The antibody Fv followed here covered a largely helical surface of the competence protein ComFB from Chromatiales. Its heavy chain lay over the target's polar N-terminal stretch and a short helix with exposed hydrophobic side chains, while its light chain reached across the neighboring helices. All structures and binding outcomes described here were computational predictions, and none came from an assay.

Target sequence: MNFDEIHNYYEQLVINYLVETAIQEHQLTDSDLIVDVACIALNRLPARYIRHDVDMAFFLTSHERLQMQHRVIQEIKTAITQVKARHAEDDLV

Starting design: VH: EVQLQESGTELVKPGASVKISCKASGYTFTDHYMHWVKQRPEQGLEWIGYIDPEKDEGKYNEKFKVKATLTADQSSSTAYMQLNSLTSEDSAVYFCKRDSSYRGRLEYWGQGTTLTVSS VL: DIELTQSPSSLSASLGGKVTITCKASQDIFIYLGWYQHKPGKGPRLLIHYTRNLLPGIPSRFRGSGSGRDYSFSISNLEGGDIATYYCLQYFAGFTFGGGTKLEIK

The two are predicted to dock like this:
Amino acid sequence: MNFDEIHNYYEQLVINYLVETAIQEHQLTDSDLIVDVACIALNRLPARYIRHDVDMAFFLTSHERLQMQHRVIQEIKTAITQVKARHAEDDLV
Amino acid sequence: EVQLQESGTELVKPGASVKISCKASGYTFTDHYMHWVKQRPEQGLEWIGYIDPEKDEGKYNEKFKVKATLTADQSSSTAYMQLNSLTSEDSAVYFCKRDSSYRGRLEYWGQGTTLTVSS
Amino acid sequence: DIELTQSPSSLSASLGGKVTITCKASQDIFIYLGWYQHKPGKGPRLLIHYTRNLLPGIPSRFRGSGSGRDYSFSISNLEGGDIATYYCLQYFAGFTFGGGTKLEIK
Repeated sequence: MNFDEIHNYYEQLVINYLVETAIQEHQLTDSDLIVDVACIALNRLPARYIRHDVDMAFFLTSHERLQMQHRVIQEIKTAITQVKARHAEDDLV
Repeated sequence: EVQLQESGTELVKPGASVKISCKASGYTFTDHYMHWVKQRPEQGLEWIGYIDPEKDEGKYNEKFKVKATLTADQSSSTAYMQLNSLTSEDSAVYFCKRDSSYRGRLEYWGQGTTLTVSS
Repeated sequence: DIELTQSPSSLSASLGGKVTITCKASQDIFIYLGWYQHKPGKGPRLLIHYTRNLLPGIPSRFRGSGSGRDYSFSISNLEGGDIATYYCLQYFAGFTFGGGTKLEIK
């Protein structure tokens, strides 16, 4: 039995979009905040546990793939707003 | 250590069939899909398909759906690709490749099997 | 089907130099792009996955970038061991290789 391959399909989608956009589009440079954003976004995305990433390349329609990507982007933007709001409150203390 | 050992060089006549093997060692054979890739000098690399060795079920690039049949034998930890109705366009190097693990992201490739189809 | 147009098909550069290879997809592939190195007599080796993520053991002088349809791969501080053919691969929907780039070092 190999449980090491079980993962949520959205993990890499979230991580890769954040690494690409967090600094340049959202001015997030603190790695702890970026990881917090990933956690918040993942908790708002549906569970999609799989064993093989390659299955998603073949079992989804192009429309479904686009919808999943757009939702990832949406949930990341929401998570960034939430983290920035909490960070601003902490700075006032 | 993960190793993929392919069958040796094949010289075959047009119209025949050939079965190329890829013996896996160093990991649990059923935990990872096995992919097949075709290499020709002027066309580069083409993905043929993969086999799920646990279910003995595959997915194919549409271009190869009739040409290739992918199978797996769990008892010998060996993946197979049969190529049918061979023509000179089938002359190529054929690689097996284990898909990457999620955590390690490492891929493993066989050494390649050279297939020559000539009269 | 997603097509990848890889440019250039070949290039030549000096030791210690830098080269850049591009890969353009026929549609958005949302960073589902890898870069392979292929040397004669060996199987291809995956260098980069998800556009920019180096595999273990790959030096940071290899770099990937891009998004949408437009992706780039570069090698800095070129070494003789970098002589190879390089391929992009998309895995957003099915699997498609780029046409390859042969790198020679003078």

Residues are numbered sequentially along each chain, without an antibody numbering scheme. Each step was compared with the baseline, meaning the best design up to that point.

## Step 1: Heavy-chain CDR-H1

Heavy-chain H32Y replaced a histidine that only grazed target E5 and H52. The predicted interface was plausibly as stable as before, and the starting design remained the baseline. The tyrosine rested against target E5 and hydrogen-bonded to N2, but light-chain A93 lost contact with target R65, so gains and losses may have canceled.

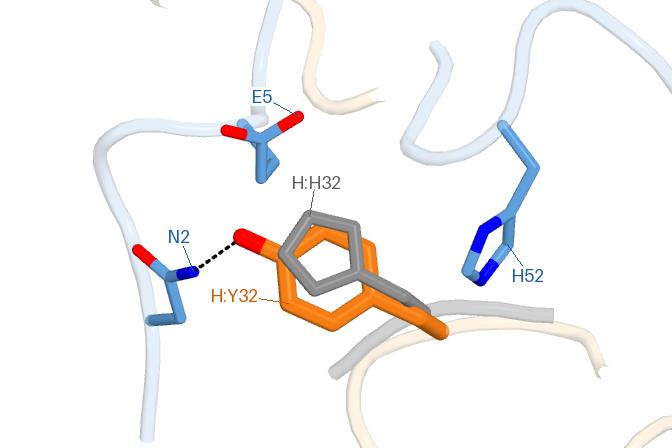
Heavy-chain H32Y is shown near target N2, E5 and H52, with the old side chain gray, the new one orange and target residues blue. Each close-up shows one of several predicted models, with close polar atoms joined by dashes; some don't hold up in repeat predictions, and the text doesn't count them.

## Step 2: CDR-H1 and CDR-H3

In heavy-chain T30S/R103G, the threonine had brushed target R51, while the arginine had lain against target D4 and hydrogen-bonded to its backbone. Relative to the baseline, the variant was predicted to bind far worse and was dropped. It could not be placed reliably on the target. Losing the arginine's grip and loosening CDR-H3 with glycine seemed the likelier cause, though neither substitution was tested alone.

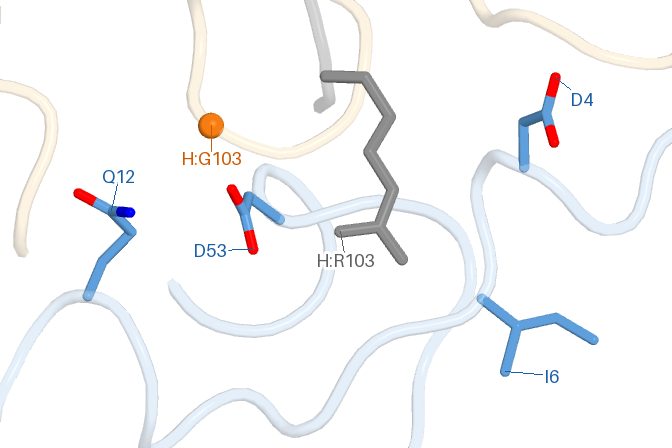
Heavy-chain R103G is overlaid on the baseline pose near target D4, I6, Q12 and D53.

## Step 3: Position 32 in both chains

Heavy-chain H32Y returned with light-chain Y32N. The heavy-chain histidine had skimmed target E5 and H52; the light-chain tyrosine had contacted target Y9 and L13, hydrogen-bonding to Y9. The pair amounted to a neutral change in predicted binding and was not kept. The new tyrosine met target E5, while the asparagine made no lasting contact. The light-chain ring thus seemed dispensable here, perhaps because light-chain I31 gained contact with target E20.

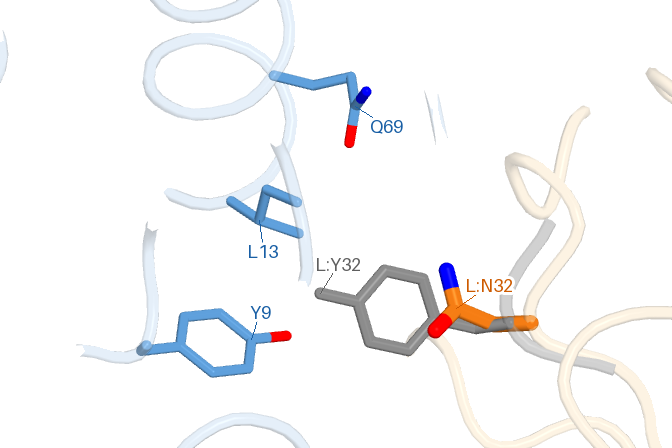
Light-chain Y32N is shown with target Y9, L13 and Q69.

## Step 4: Two tyrosines and an arginine

Heavy-chain Y33F/Y50K came with light-chain R52Y. The two tyrosines had together covered target H52, V54, D55 and F58, with Y33 hydrogen-bonding to D55, and the arginine had formed a salt bridge with target E20. Predicted affinity fell far below the baseline, which stood. No dependable binding arrangement emerged. Removing a hydroxyl, putting charge beside a hydrophobic patch and breaking an ion pair could each have contributed.

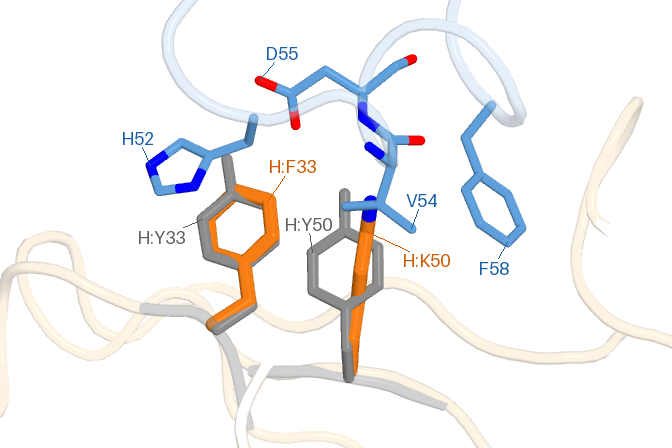
Heavy-chain Y33F/Y50K is overlaid on the baseline pose near target H52, V54, D55 and F58.

## Step 5: Light-chain CDR-L1

Light-chain F30H exchanged a phenylalanine that leaned on target L66 and Q69. The modelled interface was plausibly less stable, so the substitution was discarded. Histidine kept only the contact with target Q69, and light-chain A93 slipped off target R65. A smaller, more polar ring probably made a poorer partner for the target's leucine.

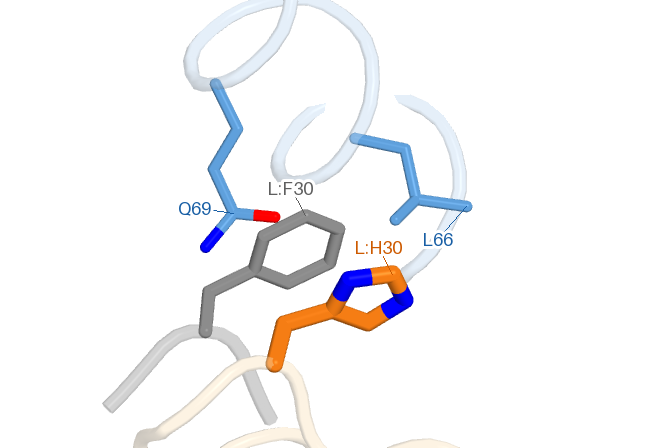
Light-chain F30H is shown with target L66 and Q69.

## Step 6: The start of CDR-H3

Heavy-chain D99F replaced an aspartate at the fringe of target H52. The variant was predicted to bind far worse than the baseline and was set aside. Its position on the target was too uncertain to read contacts from. The aspartate's slight contact did not explain so large an effect; its charge may have mattered, or the ring may have disturbed the loop.

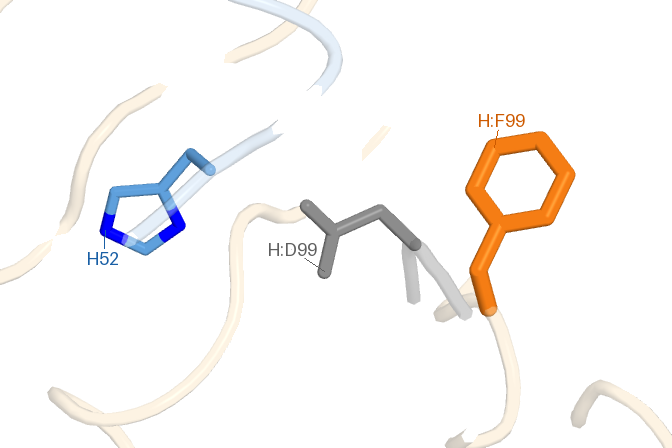
Heavy-chain D99F is overlaid on the baseline pose beside target H52.

## Step 7: A pair in CDR-L3

Light-chain Y91I/A93E changed a tyrosine that grazed target A57 and an alanine that sat against target R65. The result was a predicted improvement, and this design became the baseline. I91 remained marginal, but E93 formed a salt bridge with target R65 and a hydrogen bond to S62. Heavy-chain D31 also paired with target R51. Placing an acid beside the target's arginine offered a natural explanation, although the isoleucine's share could not be separated.

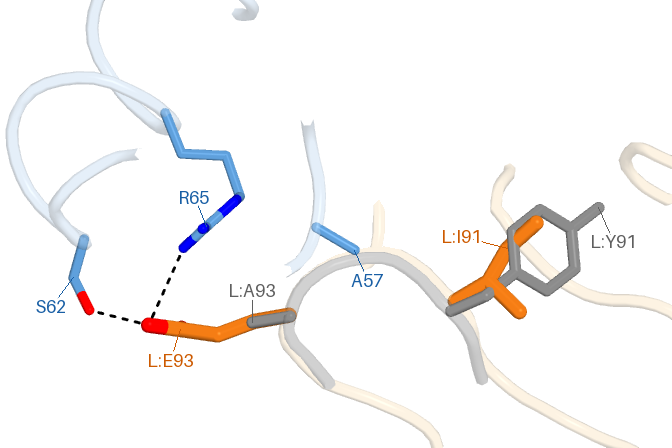
Light-chain Y91I/A93E is shown with target A57, S62 and R65.

## Step 8: Three aromatic residues

Heavy-chain Y102Q was combined with light-chain Y32M/F92Q. Y102 had touched target H7 and hydrogen-bonded to E5 and E11. Light-chain Y32 had engaged target Y9, L13 and Q69, and F92 had covered target R65, L66 and Q69, with a backbone hydrogen bond to R65.

Computed affinity diminished, and the baseline was unchanged. Q102 held only target H7, M32 just reached target Y9, and Q92 kept target R65 without the hydrogen bond. The flexible replacements probably covered less surface than the rings had.

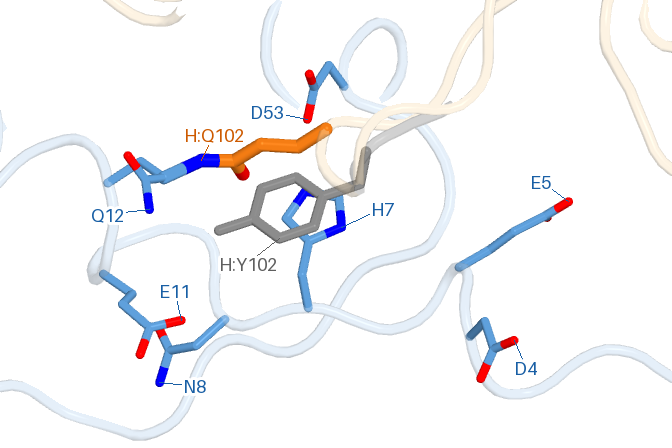
Heavy-chain Y102Q is shown among target residues including E5, H7, E11 and Q12.

## Step 9: Light-chain position 95

Light-chain F95L altered a residue nestled against target V54 and F58. The predicted interface was plausibly more stable, and the leucine was carried into the new baseline. It kept both partners, while light-chain F30 traded target L66 for L13 and V72, heavy-chain Y102 gained target Q12, and a couple of polar links elsewhere lapsed. A smaller hydrophobic side chain may have let the Fv settle more comfortably.

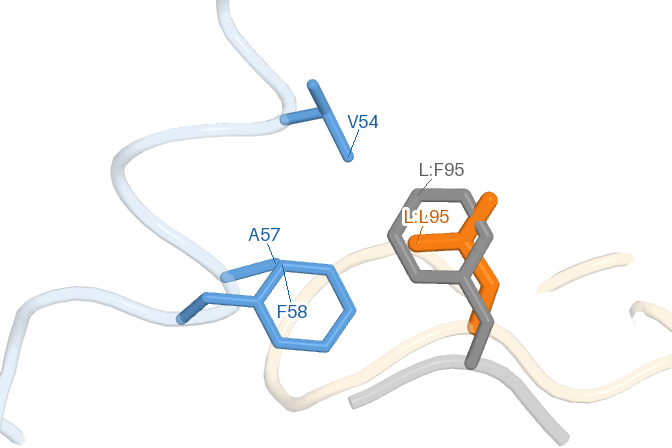
Light-chain F95L is shown with target V54, A57 and F58.

## Step 10: Rings in three loops

Heavy-chain Y33H accompanied light-chain F30N/Y50L. Y33 had covered target H52, V54 and D55, and F30 had spanned target L13, Y17, Q69, V72 and I73. Light-chain Y50 had touched target Q12 and hydrogen-bonded to D53.

Relative to the baseline, predicted binding was far worse, and none of these was kept. H33 preserved the hydrogen bond to target D55 but lost V54, N30 retained only target Q69, and L50 lost target D53. Uncovering hydrophobic surface was a likely cost, consistent with light-chain F30H earlier.

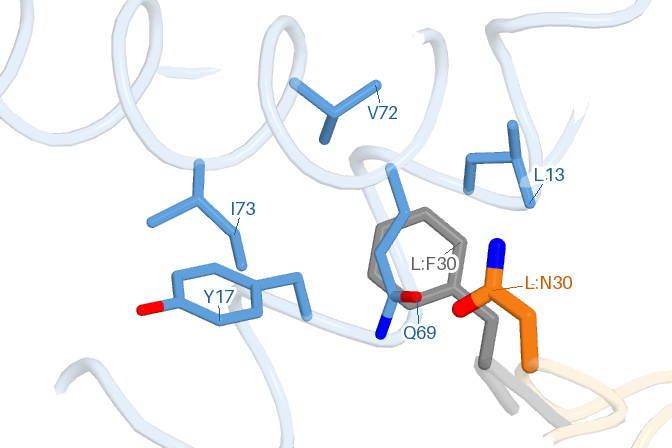
Light-chain F30N is shown with target L13, Y17, Q69, V72 and I73.

## Step 11: Heavy-chain positions 32, 99 and 100

In heavy-chain H32Y/D99E/S100I, the histidine had rested on target E5, the aspartate had skimmed target H52 and V54, and the serine had no regular partner. The set was an improvement in predicted binding and became the baseline. Y32 stayed on target E5 and I100 brushed it, while E99 lay against target H52 and hydrogen-bonded to it. Glutamate's extra methylene plausibly brought the acid within reach. H32Y alone had been neutral earlier, which pointed toward the CDR-H3 pair without isolating either member.

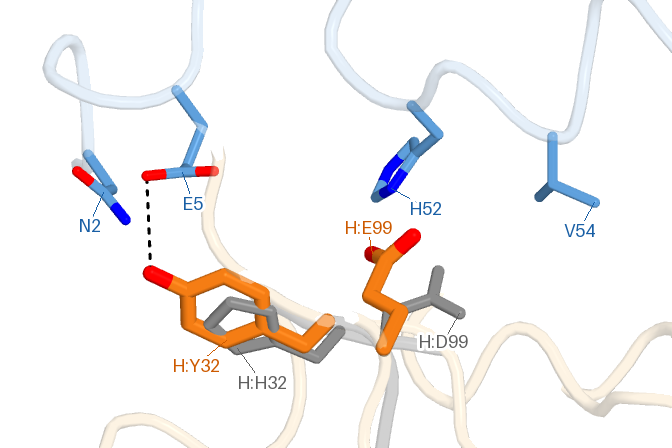
Heavy-chain H32Y/D99E is shown with target N2, E5, H52 and V54.

## Step 12: CDR-H2 and CDR-H3

Heavy-chain K59G/E99Y/Y102K replaced a lysine lying on target F58, the glutamate bonded to target H52, and a tyrosine engaging target E5, H7, E11 and Q12. Predicted affinity dropped sharply, so the baseline stood. G59 lost contact, Y99 touched target H52 and bonded to the backbone of D53 and V54, and K102 formed a salt bridge with target E11 but gave up E5 and Q12. Heavy-chain E54 also lost target R51. The new polar links apparently could not repay these losses.

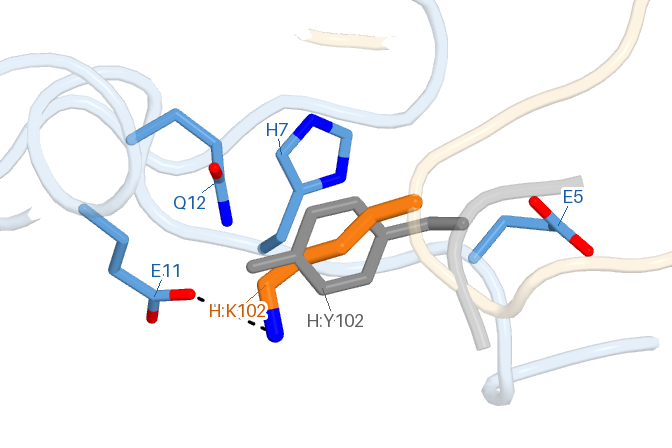
Heavy-chain Y102K is shown with target E5, H7, E11 and Q12.

## Step 13: Light-chain CDR-L2

Light-chain R52G removed an arginine that stretched along target N16, V19 and E20, hydrogen-bonding to N16 and forming a salt bridge with E20. The modelled interface was plausibly less stable, and the arginine stayed. Glycine made no consistent contact, and heavy-chain Y102 lost target Q12. This lone substitution suggested that the arginine's reach and charge suited that helix face.

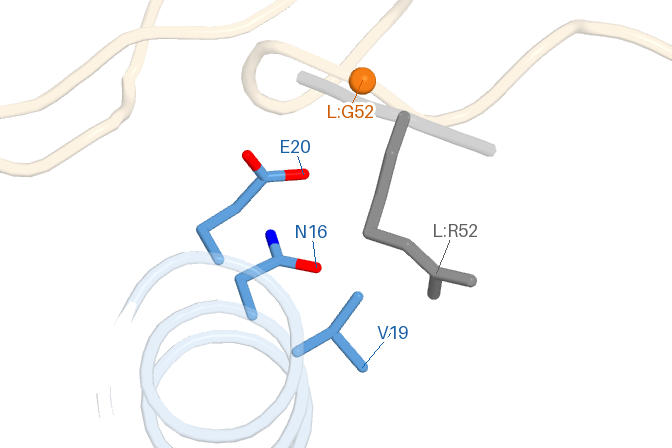
Light-chain R52G is shown with target N16, V19 and E20.

## Step 14: A reversion and two polar sites

Heavy-chain Y32H was joined by light-chain D28F/N53Y. The tyrosine had touched target E5, while D28 and N53 had hydrogen-bonded to target Q69 and Q12, respectively. The variant was predicted to bind worse than the baseline and was dropped. H32 still met target E5, F28 lay on target Q69 and Y53 on target N16, but both hydrogen bonds vanished. Those glutamines may have preferred small polar partners to added bulk.

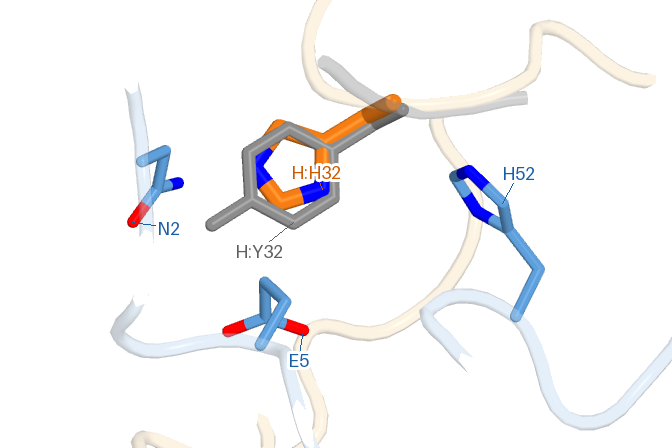
Heavy-chain Y32H is shown with target N2, E5 and H52.

## Step 15: CDR-H3 and CDR-L2

Heavy-chain E99R/Y102W came with light-chain N53T. E99 had hydrogen-bonded to target H52, Y102 to target E5, E11 and Q12, and N53 to target Q12. The set was a large predicted setback and was not retained. R99 only grazed target D53, and T53 scarcely reached target Q12. W102 made broad contact and kept the backbone bond to target E5, but lost the bonds to E11 and Q12. Charge reversal and the missing hydroxyl were both plausible causes.

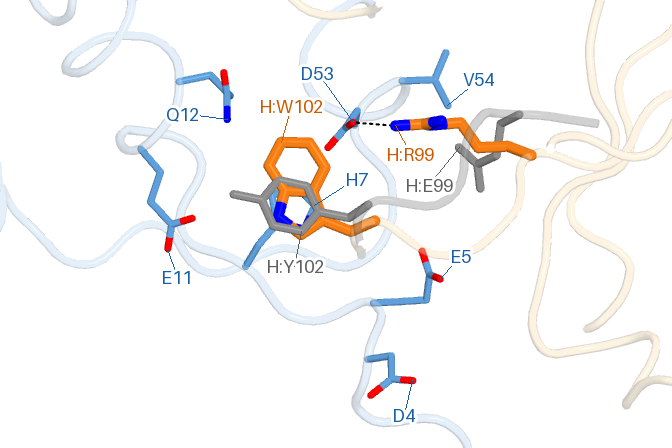
Heavy-chain E99R/Y102W is shown with target residues including E5, H7, E11, Q12 and D53.

## Step 16: Heavy-chain tyrosines and CDR-L1

Heavy-chain Y33F/Y50G was paired with light-chain D28Y. Y33 had hydrogen-bonded to target D55, Y50 had covered target V54 and F58, and D28 had hydrogen-bonded to target Q69. Computed affinity diminished greatly, leaving the baseline in place. F33 and Y28 kept their neighbors but not their hydrogen bonds, and G50 no longer reached the target. Stripping a ring from the hydrophobic patch probably added to those polar losses.

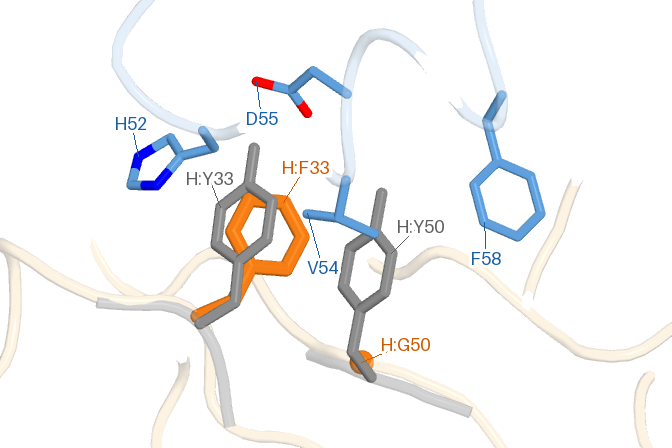
Heavy-chain Y33F/Y50G is shown with target H52, V54, D55 and F58.

## Step 17: Light-chain position 92

Light-chain F92V shortened a residue that touched target R65 and M68 and hydrogen-bonded to R65 through its backbone. The predicted interface was plausibly as stable as before, and the baseline was kept. Valine lost target M68 but preserved both interactions with R65, while light-chain F30 shifted toward target R65 and L66. The backbone bond may have mattered more than the ring.

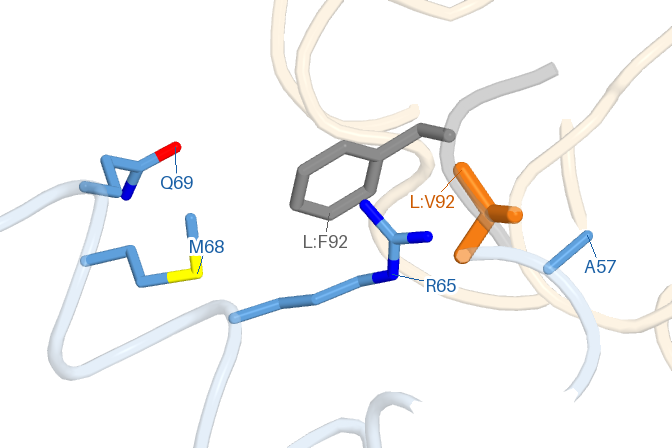
Light-chain F92V is shown with target A57, R65, M68 and Q69.

## What the target asked of a binder

The best design came from step 11 and carried heavy-chain H32Y/D99E/S100I with light-chain Y91I/A93E/F95L. It was predicted to bind far better than the start, with a confidently modelled interface.

Final design: VH: EVQLQESGTELVKPGASVKISCKASGYTFTDYYMHWVKQRPEQGLEWIGYIDPEKDEGKYNEKFKVKATLTADQSSSTAYMQLNSLTSEDSAVYFCKREISYRGRLEYWGQGTTLTVSS VL: DIELTQSPSSLSASLGGKVTITCKASQDIFIYLGWYQHKPGKGPRLLIHYTRNLLPGIPSRFRGSGSGRDYSFSISNLEGGDIATYYCLQIFEGLTFGGGTKLEIK

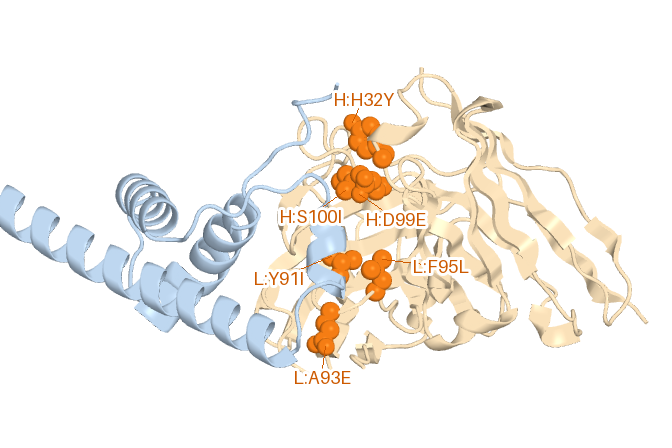
The final complex is shown with the target pale blue, the binder pale orange and side chains that differ from the start as orange spheres.

The predictions favored hydrophobic cover in two places. The target's V54/F58 patch took heavy-chain Y33, W47 and Y50, along with light-chain position 95, where leucine outdid phenylalanine. The surface around target L13, Y17, V72 and I73 suited light-chain F30.

Around these patches, the predictions favored matched polar partners: heavy-chain E99 for target H52, light-chain E93 near target S62 and R65, and light-chain R52 for target N16 and E20. Heavy-chain Y33 and Y102 supplied both rings and hydrogen bonds, to target D55 and to E11 and Q12 respectively, while heavy-chain R103 held the target's N-terminal loop. Light-chain positions 32 and 92 each tolerated a smaller residue.

The clearest things to avoid, each tested alone, were histidine at light-chain 30, glycine at light-chain 52 and phenylalanine at heavy-chain 99. Less directly, the combined substitutions argued against replacing heavy-chain Y33, Y50, Y102 or R103, or trading the hydrogen bonds of light-chain D28 and N53 for aromatic bulk.